Designing a nanobody against a Turicibacter dTTP/UTP pyrophosphatase

The target is dTTP/UTP pyrophosphatase from Turicibacter: MGIILASQSPRRKELLELAGIEHRVVVSAVDEVMDADLDVAGQVQDLAIQKACAVADLFESETVIGADTIVVCDGKILGKPKNEEDAFNTLKNLSGRKHQVMTGVSIINKEKELLTSFVNITDVEFYYVTDEWILNYIKSGEPMDKAGSYGIQGKGFELVKSISGDYYSVMGLPIAQLKRTLTHLNLI

The starting nanobody, numbered sequentially along its chain: EVQLLESGGGLVQPGGSLRLSCAASGRTFSTFNMAWFRQAPGKERELVSEINQFGYPNYADSVKGRFTISRDNSKNTLYLQMNSLKPEDTAVYYCNAITIYRKKLNKYWGQGTLVTVSS

Co-folded model of the target and the binder:
Amino acid sequence: MGIILASQSPRRKELLELAGIEHRVVVSAVDEVMDADLDVAGQVQDLAIQKACAVADLFESETVIGADTIVVCDGKILGKPKNEEDAFNTLKNLSGRKHQVMTGVSIINKEKELLTSFVNITDVEFYYVTDEWILNYIKSGEPMDKAGSYGIQGKGFELVKSISGDYYSVMGLPIAQLKRTLTHLNLI
Amino acid sequence: EVQLLESGGGLVQPGGSLRLSCAASGRTFSTFNMAWFRQAPGKERELVSEINQFGYPNYADSVKGRFTISRDNSKNTLYLQMNSLKPEDTAVYYCNAITIYRKKLNKYWGQGTLVTVSS
Repeated sequence: MGIILASQSPRRKELLELAGIEHRVVVSAVDEVMDADLDVAGQVQDLAIQKACAVADLFESETVIGADTIVVCDGKILGKPKNEEDAFNTLKNLSGRKHQVMTGVSIINKEKELLTSFVNITDVEFYYVTDEWILNYIKSGEPMDKAGSYGIQGKGFELVKSISGDYYSVMGLPIAQLKRTLTHLNLI
Repeated sequence: EVQLLESGGGLVQPGGSLRLSCAASGRTFSTFNMAWFRQAPGKERELVSEINQFGYPNYADSVKGRFTISRDNSKNTLYLQMNSLKPEDTAVYYCNAITIYRKKLNKYWGQGTLVTVSS
């Protein structure tokens, strides 16, 4: 009986490694269904559950961790940029402003009939940044696979004025809360 | 099968308090992820608070410090203590449960209880 991370995110893999949690990565194609009746926090939780469940269907005796991370500004979800122009416009909009990063986490083990989920919501405030800085940041490639077109860990450190919440959740996984949950479930 | 029944809603003045209950029947509650959602007219259902099977709670910013979620597994009951109520808290409050049963994901919703905060 082992742990599966149902995510291709290198940052989530790194965080599990940091926590000393042995795991393997398995992803499954899933037709994710957005529940339009839920607010954004409920949606991110539901998506994390869907992702975990898709893998758990294939590995019923293993513990599966699913996660989903969104960036929310002015009530709008900011996804991964479609291209560099989209990344620029997103970063320009976030410059000098506050936004939220929400990460939903789900832990499923079908054999144990176990499901637990939670949502971490972290407030992030950006410094003002110039158009030149944004263009150079985009040239690094760092924004292109990240919700909100930025990463707090890497070169994006220059953006962040303050956070209120969980730094690691902004990276993609609230690893402290996750490890505490897994420990209480006797899964590690 | 599993049924969720909310109670405790009503009319209250701003600054007042209410305690909502959600009784679960049909199966042992102890493994359920439980939550309270609310829906004001014309709006999406907002996640208000959640509590996992071990009693670890989480709260929406709009209610943090005013609302307390709790569960009593021996009574199969979820609670929401709502203090310092504001007109913005007016909504139908729904109990929600998510669990794995017989290797399938199961989601349950209650019918809701109306909370009105008005002078």

All structures and binding effects here are computed, not measured.

1. Given the binder edits threonine 31 to valine, asparagine 33 to histidine, phenylalanine 54 to threonine and lysine 107 to proline, the model expects greatly diminished binding. No reliable complex emerges. Originally, Asn33 hydrogen-bonds to the backbone of target Leu115, Phe54 rests against target His184 and Leu185, and Lys107 pairs with target Asp46. Disturbing any of these could be responsible.

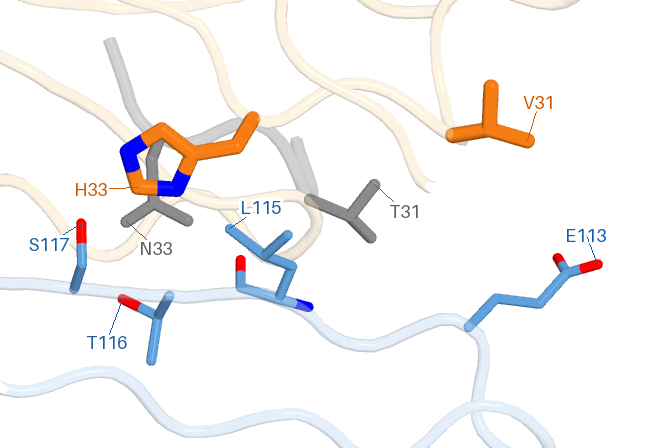
Asparagine 33 to histidine and threonine 31 to valine near target Glu113, Leu115, Thr116 and Ser117, with old side chains gray, new ones orange and target residues blue. Dashes in these pictures mark polar contacts in a single prediction; the text follows the consensus of the predictions, so the two can differ.

2. Following phenylalanine 54 to leucine, predicted binding is stronger. This CDR2 position touches His184 and Leu185 on a target helix both before and after, so the contacts do not explain the gain; leucine may simply fit better. This mutant becomes the running best.

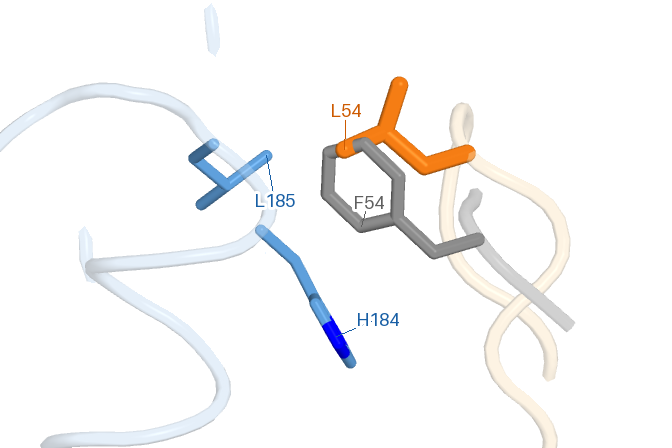
Phenylalanine 54 to leucine beside target His184 and Leu185.

3. The mutant with threonine 31 to serine and asparagine 58 to aspartate is predicted to bind less tightly than the running best. Position 31 only grazes target Glu113 either way. Asn58 hydrogen-bonds to the backbone of target Val119, whereas aspartate, which lacks the amide donor, merely brushes target Phe118 and Gln177. That loss is the likelier cause.

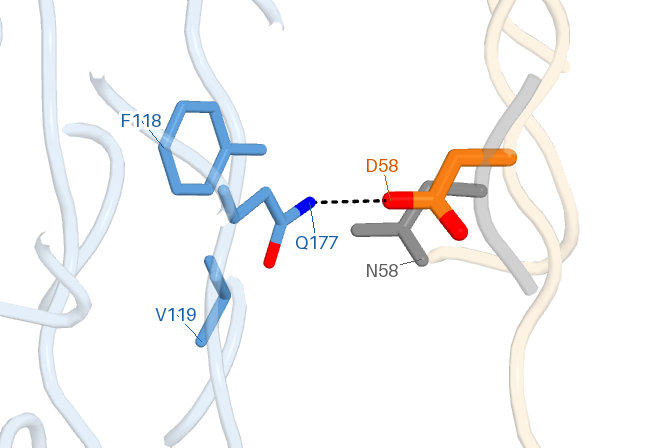
Asparagine 58 to aspartate near target Phe118, Val119 and Gln177.

4. With glutamine 53 to tryptophan, leucine 54 to valine, isoleucine 98 to lysine and lysine 103 to tryptophan, expected binding falls sharply. The model cannot place the binder with confidence. Among the possible causes, Lys98 puts a charge where isoleucine lies against target Leu115, and Trp103 cannot keep the salt bridge to target Glu60.

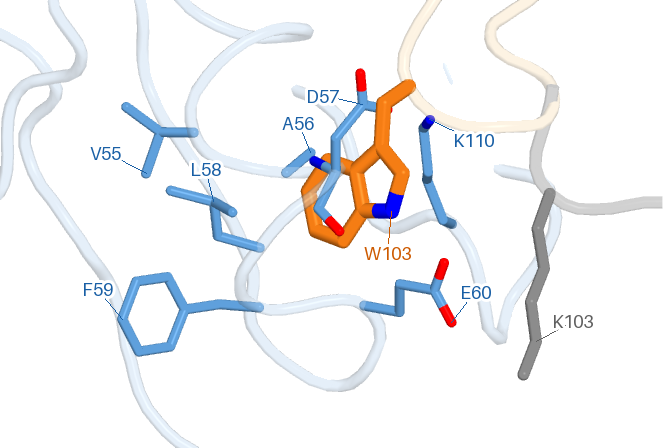
Lysine 103 to tryptophan, overlaid on the earlier pose near target Glu60 and Lys110.

5. After asparagine 33 to glutamine and arginine 102 to glycine, the binder is predicted to bind more strongly. In CDR1, the longer amide trades contact with target Leu115 for packing on target Thr116 and a hydrogen bond to the backbone of target Ser117. Binder Gln53 gains a bond to the target's Leu115 backbone. In CDR3, glycine keeps the main-chain bond to target Glu113, which needs no side chain. The new bonds plausibly help, though neither edit is isolated. Both pass into the running best.

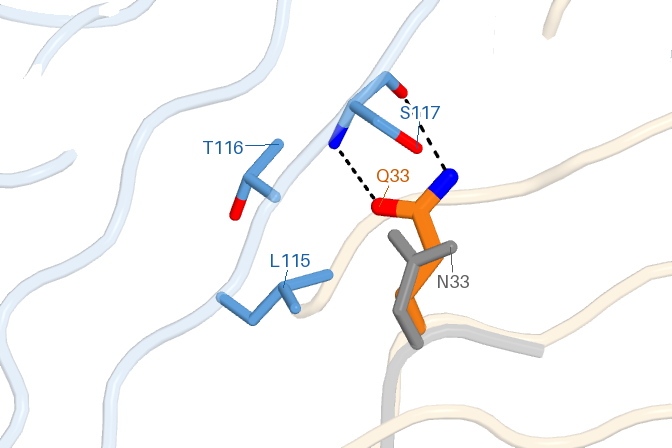
Asparagine 33 to glutamine beside target Leu115, Thr116 and Ser117.

6. The mutant carrying glutamine 33 to tyrosine and glycine 102 to histidine is predicted to bind far less tightly. No dependable pose is found. Tyrosine removes the amide that reaches target Ser117, and histidine may restrict the loop beside target Glu113, but their effects cannot be separated.

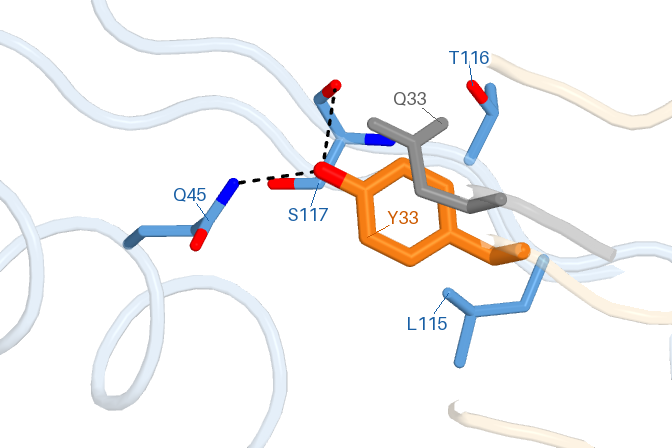
Glutamine 33 to tyrosine near target Gln45, Leu115, Thr116 and Ser117.

7. Given glutamine 33 to tyrosine, glutamate 50 to aspartate, isoleucine 100 to phenylalanine and leucine 105 to phenylalanine, the model expects diminished binding. Tyr33 leans on target Leu115 and forgoes the bond to target Ser117. The shorter Asp50 loses its bond to target Gln45. Phe100 leaves target Ile108 and Leu115, while Phe105 shifts from target Ile49 to Cys53. Binder Leu54 also loses its helix contacts, and new hydrogen bonds elsewhere apparently do not compensate.

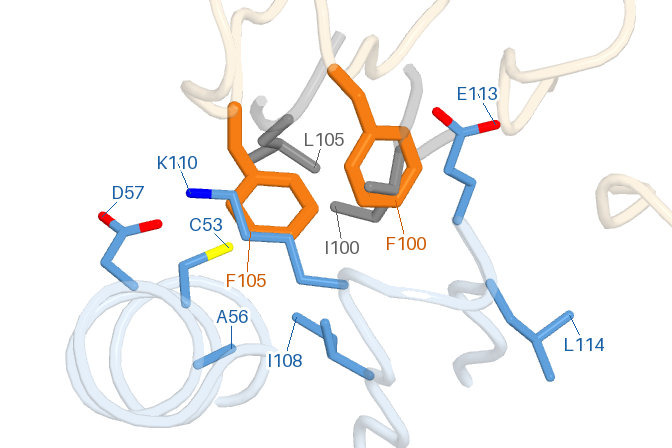
Isoleucine 100 and leucine 105, each to phenylalanine, near target Cys53, Ile108, Lys110, Glu113 and Leu114.

8. Following isoleucine 100 to lysine and lysine 103 to tryptophan, predicted binding is much weaker. The model settles on no clear complex. Ile100 sits among target Ile108, Lys110, Glu113 and Leu115, a partly hydrophobic site that may resist a charge. Trp103 again removes the charge partner of target Glu60.

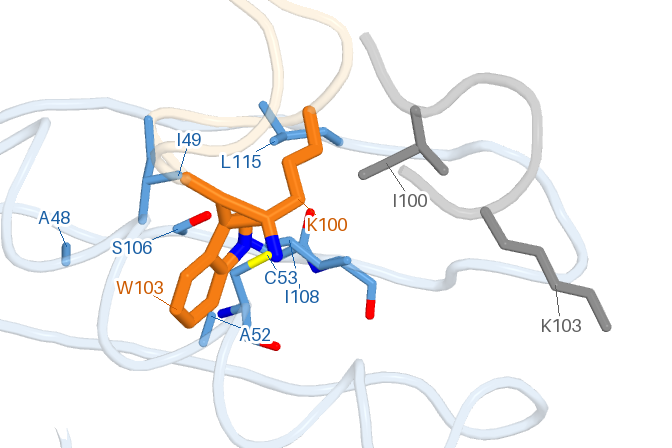
Isoleucine 100 to lysine and lysine 103 to tryptophan, overlaid on the earlier pose near target Ile49, Cys53, Ile108 and Leu115.

9. The mutant combining glutamine 33 to leucine, glutamine 53 to valine, leucine 54 to phenylalanine and proline 57 to alanine is predicted to bind much less tightly. Leu33 and Val53 cannot donate side-chain hydrogen bonds, so the links to the target backbone at Ser117 and Leu115 disappear, probably at a cost. Phe54 keeps the helix contacts, and position 57 has no lasting contact either way.

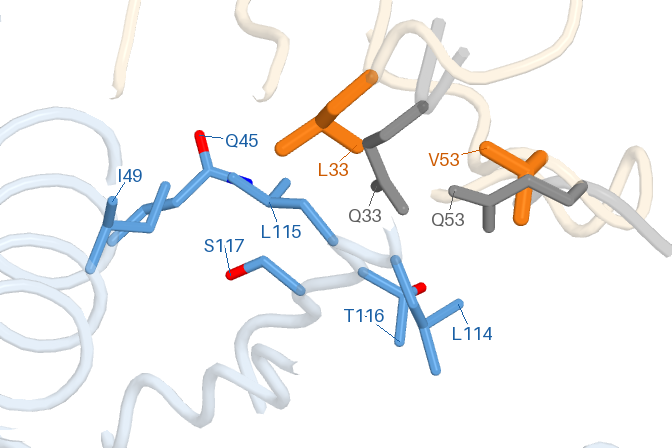
Glutamine 33 to leucine and glutamine 53 to valine beside target Leu115, Thr116 and Ser117.

10. Given phenylalanine 29 to isoleucine, lysine 103 to arginine, lysine 104 to glutamate and asparagine 106 to glutamine, the model expects improved binding. Only position 103 steadily touches the target, and arginine preserves its salt bridge to Glu60 and main-chain bond to Lys110. Hydrogen bonds also form from binder Leu47 to target Asp39 and from binder Tyr56 to target His184. The benefit may be indirect and cannot be assigned to one edit. All four enter the running best.

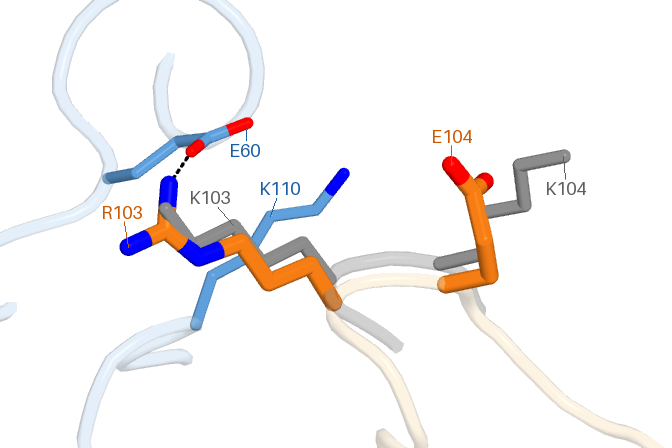
Lysine 103 to arginine and lysine 104 to glutamate, shown with target Glu60 and Lys110.

11. Following leucine 54 to phenylalanine, the binder is predicted to bind more weakly. The ring still meets target His184 and Leu185, but binder Glu50 loses its hold on target Phe118 and Val119. The larger residue may displace CDR2 a little. This reversal agrees with mutant 2.

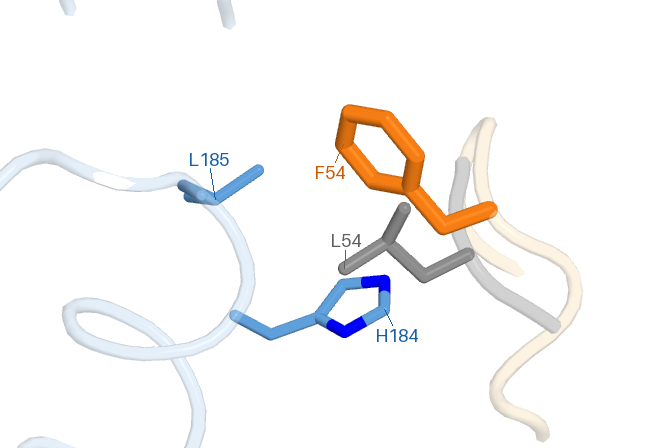
Leucine 54 to phenylalanine beside target His184 and Leu185.

12. The glutamine 33 to threonine mutant is predicted to bind far less tightly than the running best. Glutamine hydrogen-bonds to target Thr116 and the Ser117 backbone; threonine bonds to the target's Leu115 backbone instead. Binder Gln53 also loses its bond to target Thr116. Polarity alone seems insufficient here without glutamine's reach.

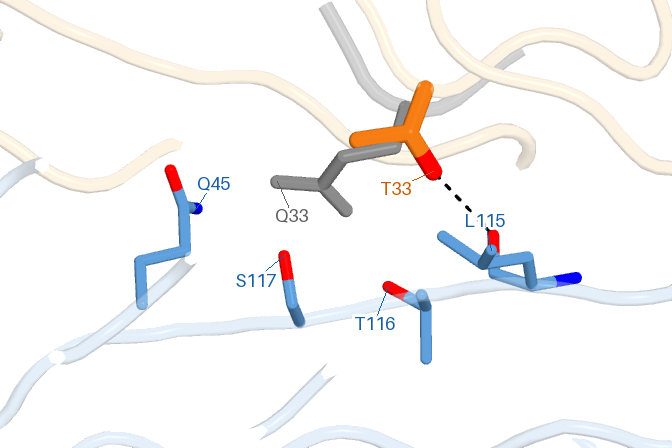
Glutamine 33 to threonine near target Leu115, Thr116 and Ser117.

13. With leucine 54 to isoleucine, tyrosine 56 to phenylalanine, isoleucine 100 to tryptophan and glycine 102 to alanine, expected binding is greatly diminished. No trustworthy pose results. Phe56 lacks the hydroxyl that can bond to target His184, and Trp100 may crowd the site around target Ile108, although the other edits could also contribute.

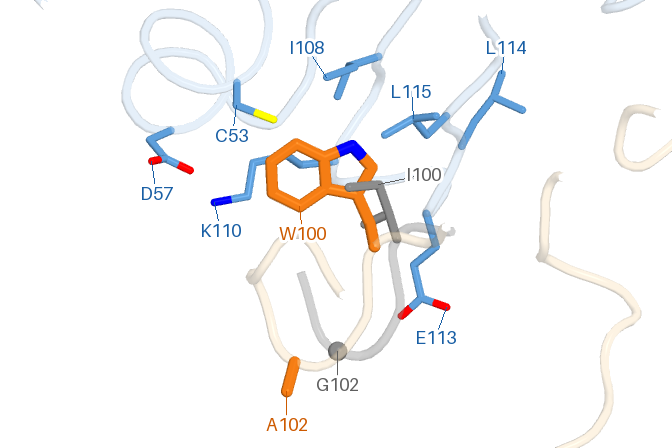
Isoleucine 100 to tryptophan and glycine 102 to alanine near target Ile108, Lys110, Glu113 and Leu115.

14. After isoleucine 100 to valine, predicted binding is much weaker. Valine, just one carbon smaller, still touches target Lys110, Glu113 and Leu115 but no longer reaches Ile108. More distant bonds to target Asp39 and Val119 also vanish. Isoleucine's close fit may therefore help seat the whole binder.

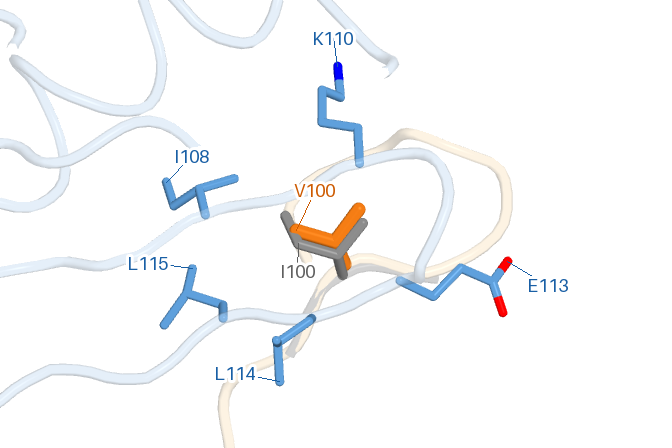
Isoleucine 100 to valine among target Ile108, Lys110, Glu113 and Leu115.

15. The mutant with glutamate 50 to methionine and leucine 105 to tyrosine is predicted to bind about as tightly as the running best. Methionine keeps the packing on target Phe118 but gives up hydrogen bonds to target Gln45 and Val119. Tyr105 retains target Ile49 and Cys53 and adds Leu115, perhaps offsetting that loss. Neither edit is kept.

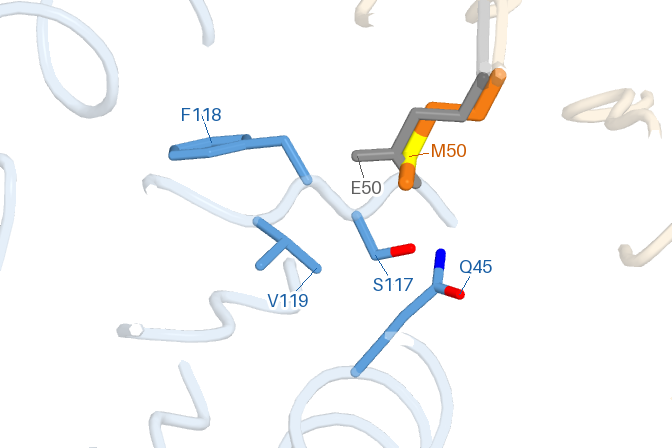
Glutamate 50 to methionine near target Gln45, Phe118 and Val119.

16. Given glutamate 50 to leucine and leucine 54 to methionine, the model expects sharply diminished binding. Leu50 loses glutamate's hydrogen bonds and, unlike methionine there, also misses target Phe118. Met54 touches target Leu185 but not His184. Lost packing at either position could explain the decline.

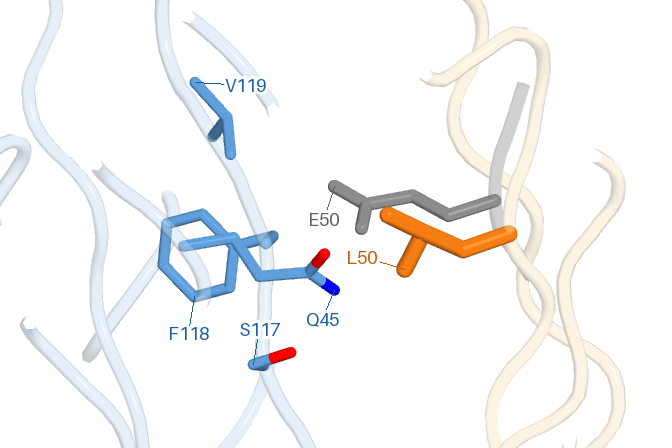
Glutamate 50 to leucine near target Gln45, Ser117, Phe118 and Val119.

17. Following tyrosine 101 to leucine, predicted binding is about as strong as before. Either side chain only skims target Glu113, so this CDR3 position seems to contribute little directly. The running best keeps tyrosine.

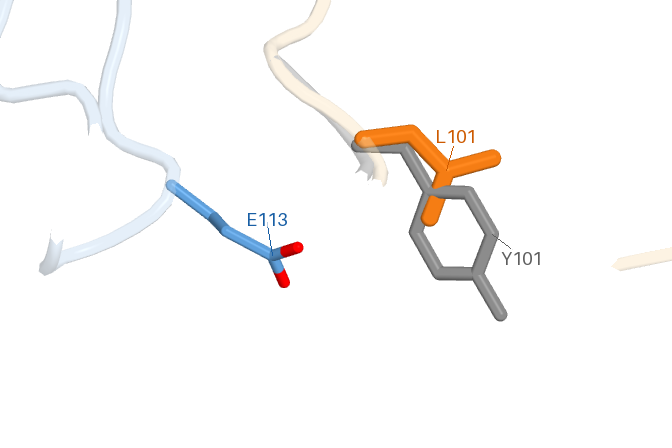
Tyrosine 101 to leucine beside target Glu113.

18. The asparagine 58 to valine mutant is predicted to bind far less tightly. Asn58 now only brushes target Phe118, Val119 and Gln177, and valine only Gln177, so direct contacts explain little. However, binder Leu47, Glu50 and Gln53 lose bonds to target Asp39, Val119 and Thr116, respectively. Asparagine may support the surrounding interface, a reading also consistent with mutant 3.

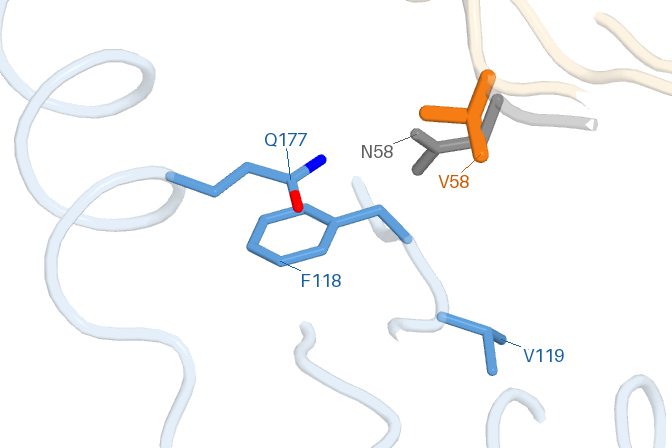
Asparagine 58 to valine near target Phe118, Val119 and Gln177.

The best design overall is mutant 10, which also carries the edits of mutants 2 and 5. Its interface is modelled with confidence, and its predicted binding is far better than that of the starting nanobody.

Final sequence: EVQLLESGGGLVQPGGSLRLSCAASGRTISTFQMAWFRQAPGKERELVSEINQLGYPNYADSVKGRFTISRDNSKNTLYLQMNSLKPEDTAVYYCNAITIYGRELQKYWGQGTLVTVSS

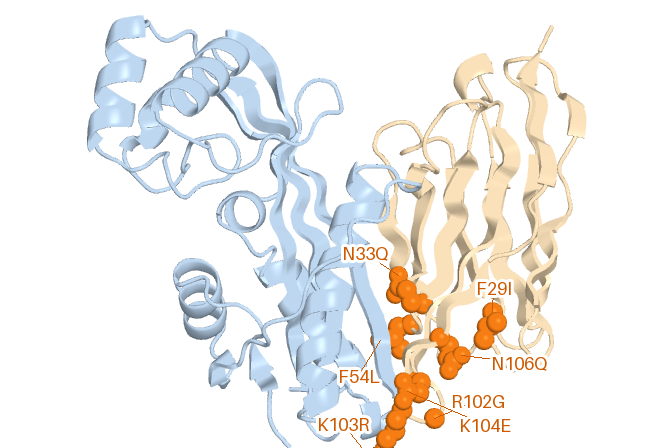
The final complex, with the target pale blue, the binder pale orange and side chains that differ from the start as orange spheres.

Against this target, the predictions favor hydrogen bonding along the strand from Leu115 to Val119, flanked by closely fitted hydrophobic side chains. Binder Gln33 and Gln53 supply long amides, supported by Asn58. Position 50 appears to need enough length to reach target Phe118, as glutamate and methionine do. Binder Ile100 fits against target Ile108 and Leu115, binder Leu105 covers target Ile49 and Cys53, and binder Leu54 and Tyr56 meet the helix at target His184 and Leu185.

The favored design also keeps positive charges at 103 and 107, facing target Glu60 and Asp46, and framework contacts with the target loop from Asp37 to Asp39, although their separate contributions are untested. The single edits argue against threonine at 33, phenylalanine at 54 and valine at 58 or 100. Less conclusively, the combined edits discourage hydrophobic replacements for the two glutamines, charges at 98 or 100, and aromatic rings at 100 or 103.